Engineer: The target is the TRAM domain of Helicobacter pylori tRNA-2-methylthio-N(6)-dimethylallyladenosine synthase: KLEVGKTHVVLVENRREMDNQIVGFEGRSDTGKFIEVTCKEKRNPGELVKVEIISHSKGRLIAAIKG

The starting binder is a 126-residue nanobody: QVQLVETGGGLVQPGGSLRLSCTASGFNFSVSILRWVRQAPGKGLEWLSGINYDGDITTYADSVKGRFTISRDNAKNTLYLQMNSLQPDDTAVYFCAASEPPFGYRLSNLGDVDYWGQGTQVTVSS

Predicted structure:
């Protein structure tokens, strides 16, 4: 959608792991949208993380940690 | 439009080496996981190797571990497979495959592949 480039604050809900290693997390934005975030940092459920939307896929917004 | 284009296949003698490349466009390569998969004549698909979005997680099937090396260059949107010590049983069409987030849980599982290349033929014969 037209969200690419926008900044959101994401409430971390679940970590994402690949072969038992951290590859990111998922959560909800301050506007209620589901966001998949790719990152190496371990983030715990309940944390707030600032992210930038970089694409859409499979009905979800995809983001990277902002700065 | 998504494209994955494999190059570098060909005919090689047993014991030889080849380096495959897969050049990608039309999706966000730098957040995608990538895989190499092959299909030998008359056989099903065989997952060979996978790599996460920045290259720090790599996995290999037992059949190629120690002989094949997966790598990626996100600046060039290119995935590589270095194949050493090739044997006749390595003869196959080799495909690159890409998955955008959200991913499945295992690089060896192909259920979350979004995009496939057309494949490049590798033939190992004396």
């Amino acid at each position: 959608k037209l969200e690419v480039g926008k900044t959101h604050v994401v409430l971390v809900e679940n970590r994402r792991e690949m072969d038992n290693q951290i590859v990111g997390f998922e959560g909800r934005s301050d506007t209620g949208k589901f966001i998949e975030v790719t990152c190496k940092e371990k983030r715990n459920p309940g944390e707030l993380v600032k992210v930038e939307i970089i694409s859409h896929s499979k009905g979800r917004l995809i983001a990277a940690i902002k700065g | 439009q998504v494209q994955l284009v494999e190059t570098g296949g060909g005919l090689v003698q047993p014991g030889g080496s080849l380096r495959l490349s897969c050049t990608a466009s039309g999706f966000n390569f730098s957040v995608s996981i990538l895989r190499w998969v092959r299909q030998a004549p008359g056989k099903g698909l065989e997952w060979l190797s996978g790599i996460n979005y920045d290259g720090d997680i790599t996995t290999y099937a037992d059949s190629v571990k120690g002989r094949f090396t997966i790598s990626r260059d996100n600046a060039k949107n290119t995935l590589y497979l270095q194949m050493n010590s090739l044997q006749p049983d390595d003869t196959a069409v080799y495909f690159c495959a890409a998955s955008e987030p959200p991913f499945g849980y295992r690089l060896s599982n192909l259920g979350d592949v979004d995009y496939w290349g057309q494949g490049t033929q590798v033939t190992v014969s004396s």

Where does it sit?

Analyst: On the target's strands and adjoining loops. Binder CDR2 meets target Val23, Thr38, Cys39 and Lys40, while CDR3 reaches target Met18, Asp19, Glu36, Lys58 and Ile62. Numbering is sequential, not by an antibody scheme. All structures and mutation effects here come from prediction rather than measurement. Each variant is built on the best binder so far, the reference, and compared with it.

Engineer: What about asparagine 28 to tyrosine with tyrosine 53 to phenylalanine?

Analyst: The pair is predicted to be neutral, so the reference stays. In CDR1, Tyr28 rests against target Ile54, which the asparagine only grazes. In CDR2, Phe53 still touches target Val23 and Thr38 but loses the hydrogen bonds to the Val23 and Cys39 backbone. These effects may offset each other.

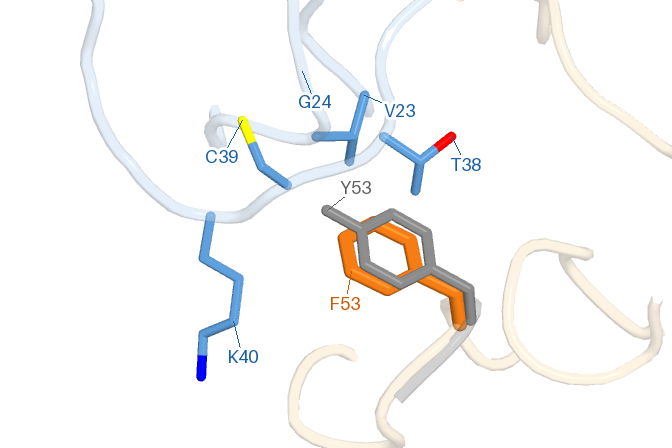
Tyrosine 53 to phenylalanine, with the old side chain gray, the new one orange, and target residues including Val23, Thr38 and Cys39 blue. Dashes in these pictures mark polar contacts in a single prediction; the discussion ignores those that don't recur across predictions.

Engineer: And tyrosine 53 to glutamine with glycine 104 to leucine?

Analyst: That ranks lower. The variant has no reliable placement, so its contacts are unknown. Glutamine removes the ring lying against target Val23 and Thr38, and leucine adds CDR3 bulk near target Glu17 and Met18. Either could be responsible.

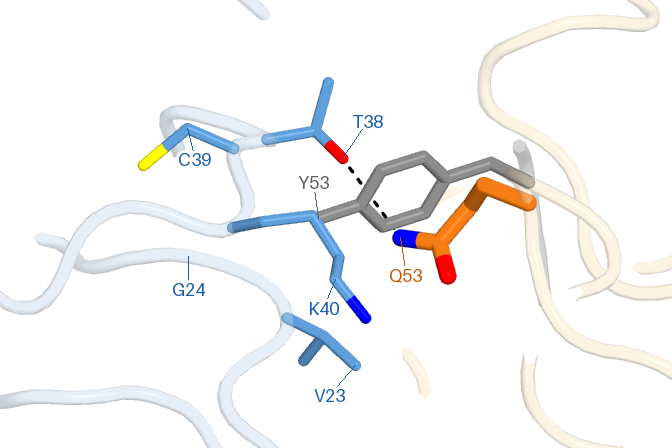
Tyrosine 53 to glutamine near target Val23, Thr38 and Cys39.

Engineer: What does leucine 107 to valine do?

Analyst: It gives a predicted loss. In CDR3, Leu107 touches target Met18 and makes a backbone hydrogen bond to target Asp19. The shorter valine may not reach the methionine, though the modelled complex is too uncertain to tell.

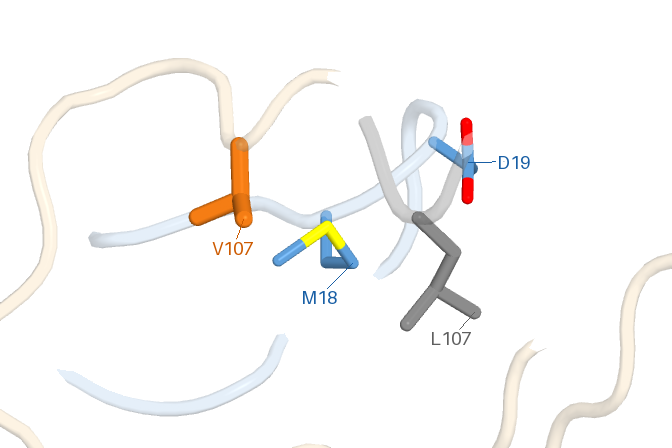
Leucine 107 to valine, overlaid on the reference pose beside target Met18 and Asp19.

Engineer: How about asparagine 52 to aspartate?

Analyst: A large predicted gain makes this the new reference. Asn52 in CDR2 has no stable target contact, whereas Asp52 forms a salt bridge with target Lys40, joining binder Asp54 and Asp56. Adding negative charge with little change in size probably suits that lysine. Binder Val31 and Ile33 also gain contact with target Thr38 and Met18, respectively.

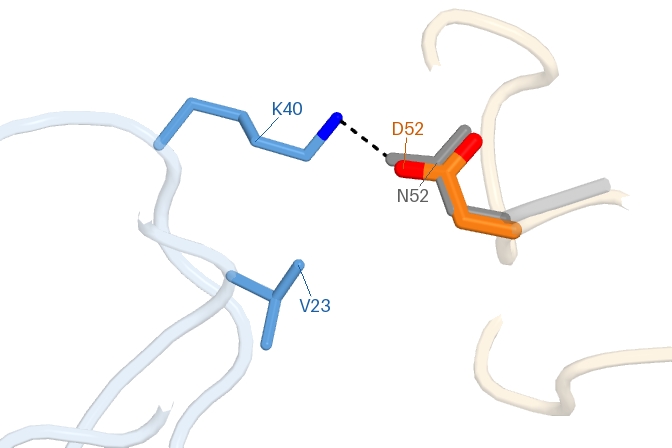
Asparagine 52 to aspartate beside target Val23 and Lys40.

Engineer: And tyrosine 53 to leucine?

Analyst: It comes out far behind in the prediction, with no dependable pose. Leucine is hydrophobic, but lacks both the flat ring that lies against target Val23, Thr38 and Lys40 and a hydroxyl for bonding to the target backbone. Hydrophobicity alone seems insufficient here.

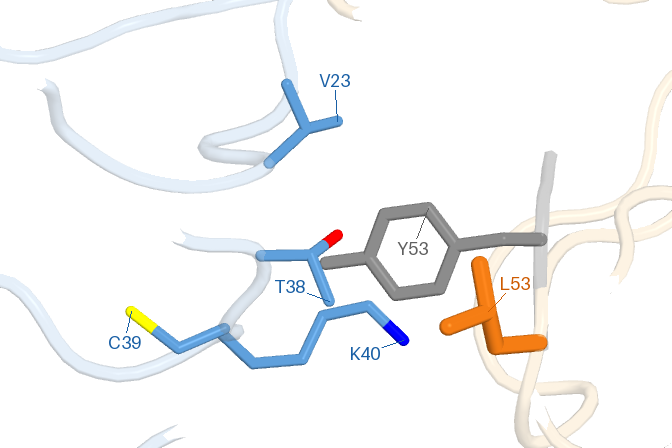
Tyrosine 53 to leucine among target Val23, Thr38, Cys39 and Lys40.

Engineer: What happens with proline 101 to arginine and tyrosine 105 to phenylalanine?

Analyst: The ranking is about unchanged, and the variant is set aside. In CDR3, Pro101 touches target Glu36 and Ile62. Arg101 forms a salt bridge with that glutamate but approaches the like charges of target Arg16 and Arg60. Phe105 loses the tyrosine's backbone hydrogen bond to target Asp19 and only brushes Met18. Benefits and costs may cancel.

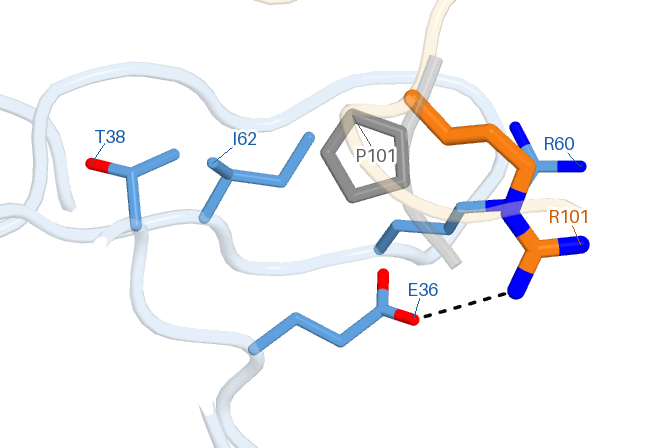
Proline 101 to arginine near target Glu36, Arg60 and Ile62.

Engineer: And aspartate 54 to proline with arginine 106 to glutamine?

Analyst: This is computed to be strongly unfavorable, and the binder's placement becomes uncertain. Proline removes a salt bridge to target Lys40 and may distort CDR2. Binder Arg106 only skims target Met18, Asp19 and Asn20, but its replacement could also contribute.

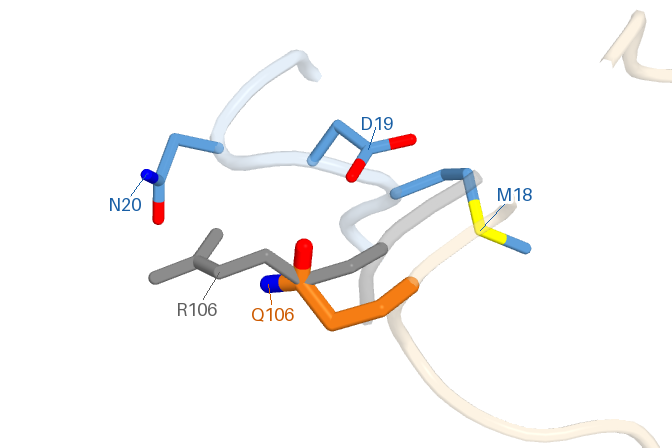
Arginine 106 to glutamine beside target Met18, Asp19 and Asn20.

Engineer: What about proline 101 to arginine with glycine 111 to aspartate?

Analyst: The pair ranks higher, and both mutations enter the reference. Arg101 again pairs with target Glu36 near Arg16 and Arg60. Binder Pro102 gains contact with target Thr38 and Ile62, and binder Phe103 with target Arg16, while backbone hydrogen bonds to target Lys58 disappear. CDR3 position 111 has no lasting target contact before or after, so the contacts leave its role unexplained, and neither mutation earns sole credit.

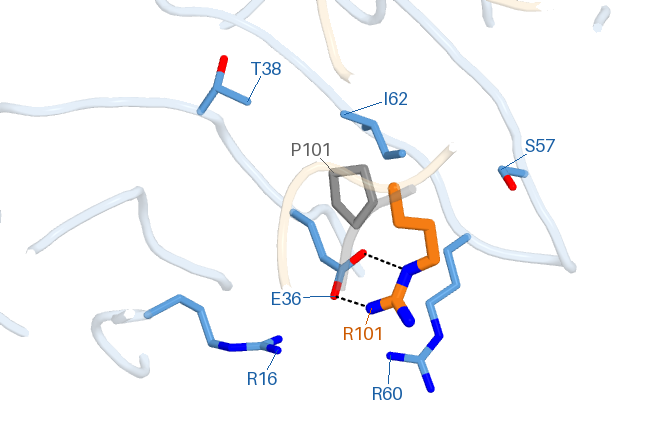
Proline 101 to arginine with target Arg16, Glu36 and Arg60.

Engineer: How does aspartate 114 to glutamate fare?

Analyst: It is predicted to be neutral, so Asp114 stays. The longer CDR3 side chain keeps the salt bridge to target Lys58 and also reaches target Arg60. However, binder Tyr53 loses its hydrogen bond to target Cys39, one of several shifts that may offset the added attraction.

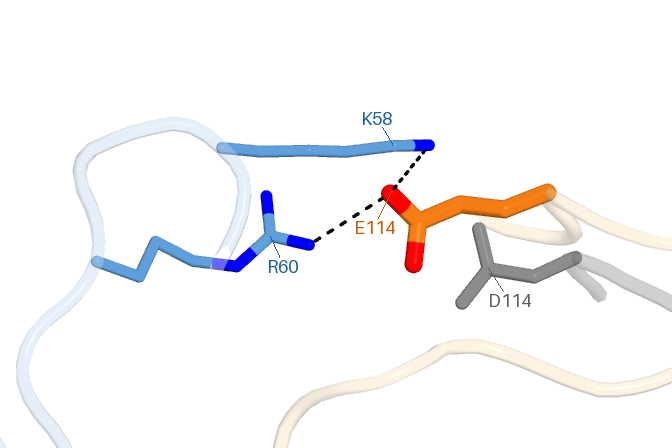
Aspartate 114 to glutamate beside target Lys58 and Arg60.

Engineer: And asparagine 28 to phenylalanine with arginine 101 to glycine?

Analyst: They come out level in the prediction, leaving the reference unchanged. Phe28 trades a hydrogen bond to the target Ile54 backbone for contact with His56, while still touching Ser55. Gly101 gives up the salt bridge to target Glu36 but also escapes the nearby positive charges. The binder's arginine appears dispensable, at least in this pairing.

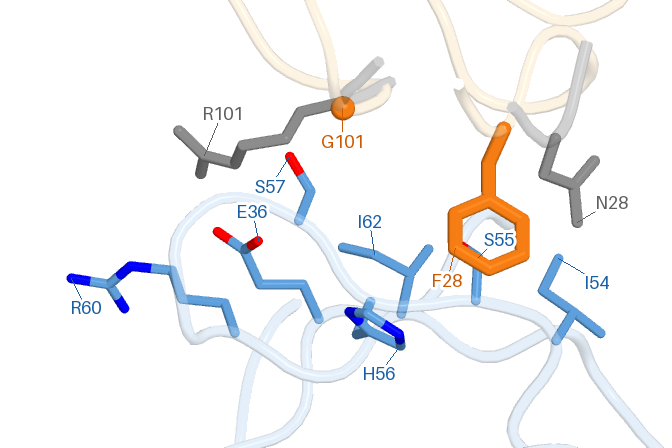
Arginine 101 to glycine and asparagine 28 to phenylalanine, with target Glu36, Ser55, His56 and Arg60.

Engineer: What about phenylalanine 103 to histidine?

Analyst: That brings a large predicted loss. Phe103 in CDR3 nestles against target Arg16, Val23, Gly24 and Glu36. A smaller, more polar ring probably fills this patch poorly, although there is no trustworthy pose to show it.

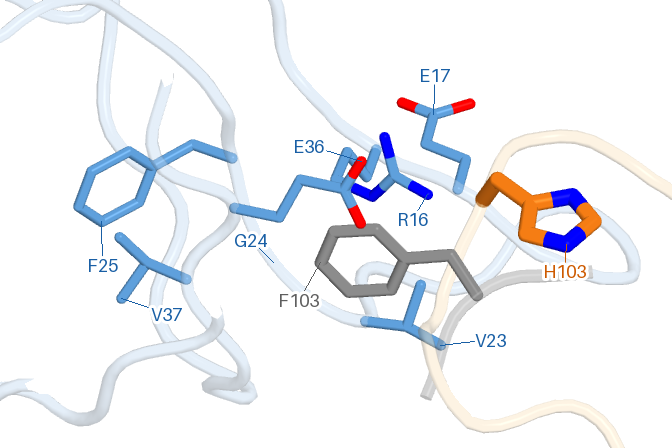
Phenylalanine 103 to histidine among target Arg16, Val23, Gly24 and Glu36.

Engineer: And aspartate 54 to threonine?

Analyst: It ranks far lower. Thr54 touches target Lys40 and hydrogen bonds to it, but the salt bridge is gone. Binder Tyr53 also loses contact with that lysine, and binder Tyr105 its backbone bond to target Asp19. A neutral polar group apparently cannot replace the charge.

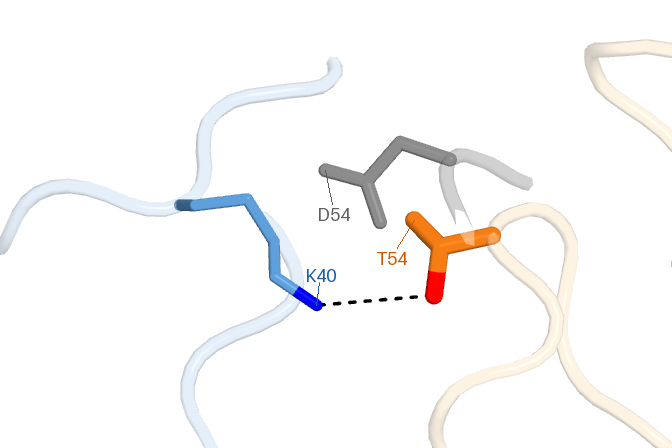
Aspartate 54 to threonine beside target Lys40.

Engineer: What comes of asparagine 28 to threonine with isoleucine 33 to glycine?

Analyst: These CDR1 mutations are predicted to be beneficial together, and both join the reference. Thr28 hydrogen bonds to target Ser55 instead of the Ile54 backbone. Gly33 gives up contact with target Met18, while binder Ile57 now reaches target Met18 and Asp19. Binder Tyr105 and Leu107 lose their backbone bonds to that aspartate. Removing bulk may let the loops resettle, but the two mutations' effects cannot be separated.

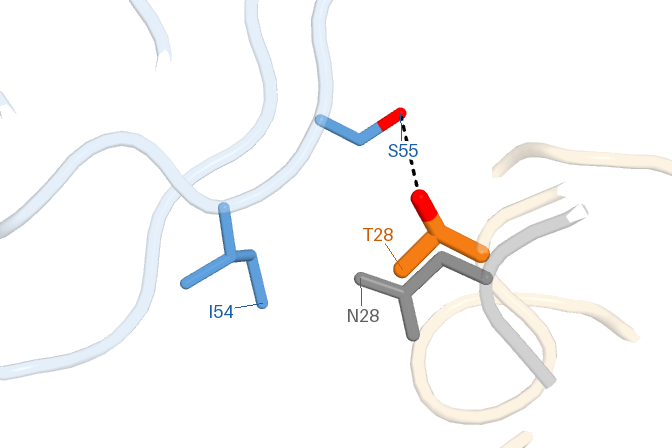
Asparagine 28 to threonine beside target Ile54 and Ser55.

Engineer: What about aspartate 56 to tyrosine with glutamate 100 to arginine?

Analyst: It falls far behind in the prediction and cannot be placed reliably. Binder Asp56 supplies a salt bridge to target Lys40, and Glu100 in CDR3 a hydrogen bond to target Ser57. Removing both acids while adding positive charge probably suits this lysine- and arginine-bearing surface poorly.

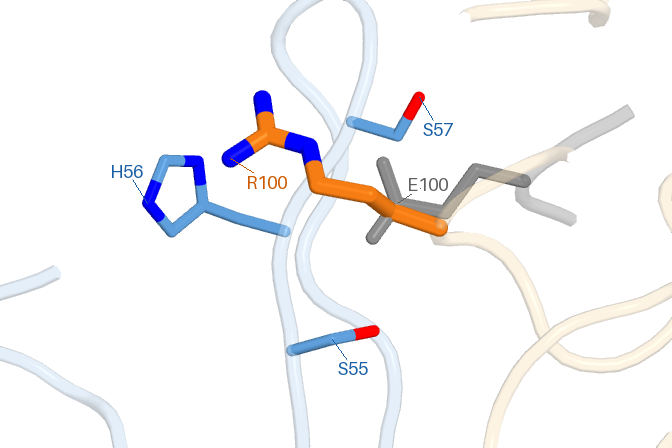
Glutamate 100 to arginine near target Ser55, His56 and Ser57.

Engineer: And threonine 28 to histidine with isoleucine 57 to threonine?

Analyst: The variant is predicted to be strongly deleterious. His28 keeps the hydrogen bond to target Ser55 and adds one to the Ile54 backbone. In CDR2, Thr57 retains contact with target Asp19 but loses Met18 and Gln21. The lost nonpolar coverage is a plausible cause, though histidine may share the blame.

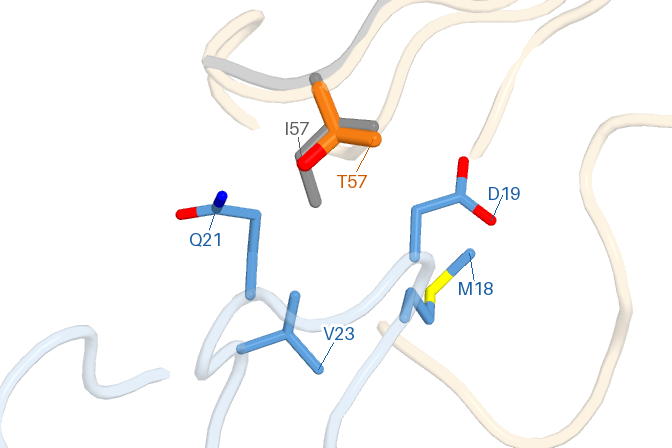
Isoleucine 57 to threonine near target Met18, Asp19 and Gln21.

Engineer: How about aspartate 52 to serine with isoleucine 57 to valine?

Analyst: That is computed to be highly unfavorable. Ser52 loses the salt bridge to target Lys40, and Val57 keeps target Met18 and Gln21 but no longer reaches Asp19. Binder Tyr53 and Tyr115 lose contact with target Lys40 and Lys58, respectively. The missing charge fits the earlier result at position 52, though valine may contribute.

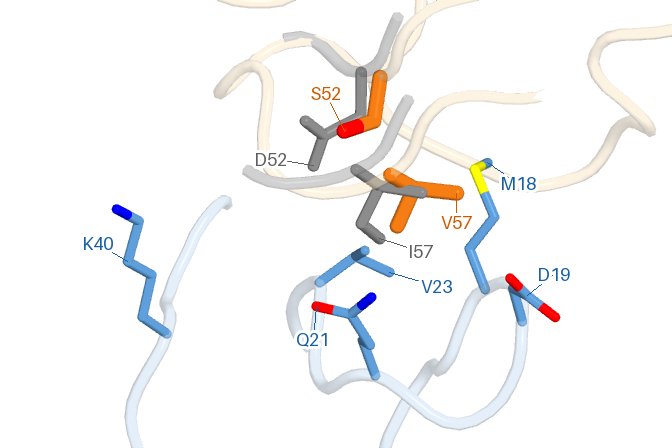
Isoleucine 57 to valine and aspartate 52 to serine, with target Met18, Asp19, Gln21 and Lys40.

Engineer: Which design ranks highest overall?

Analyst: The one carrying Thr28, Gly33, Asp52, Arg101 and Asp111, which ranks far above the start and has a confidently predicted interface: QVQLVETGGGLVQPGGSLRLSCTASGFTFSVSGLRWVRQAPGKGLEWLSGIDYDGDITTYADSVKGRFTISRDNAKNTLYLQMNSLQPDDTAVYFCAASERPFGYRLSNLDDVDYWGQGTQVTVSS

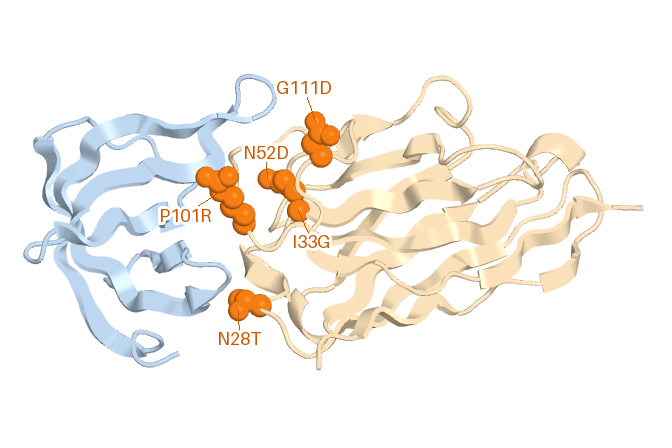
The final complex, with the target pale blue, the binder pale orange and side chains that differ from the start as orange spheres.

Engineer: What does this target want from a binder?

Analyst: The predictions favor aspartates at binder positions 52, 54 and 56 around target Lys40, with the clearest evidence at 52 and 54. They also favor an aromatic ring at 53 against target Val23 and Thr38, phenylalanine at 103 against target Val23 and Gly24, and leucine at 107 on target Met18. Isoleucine at 57 probably helps cover that methionine.

Binder positions 28, 101 and 114 appear more tolerant, and Thr28 with Gly33, like Arg101 with Asp111, is supported only as a pair. The predictions argue against neutralizing the CDR2 acids, removing the ring at 53, or putting smaller or more polar side chains at 103 and 107.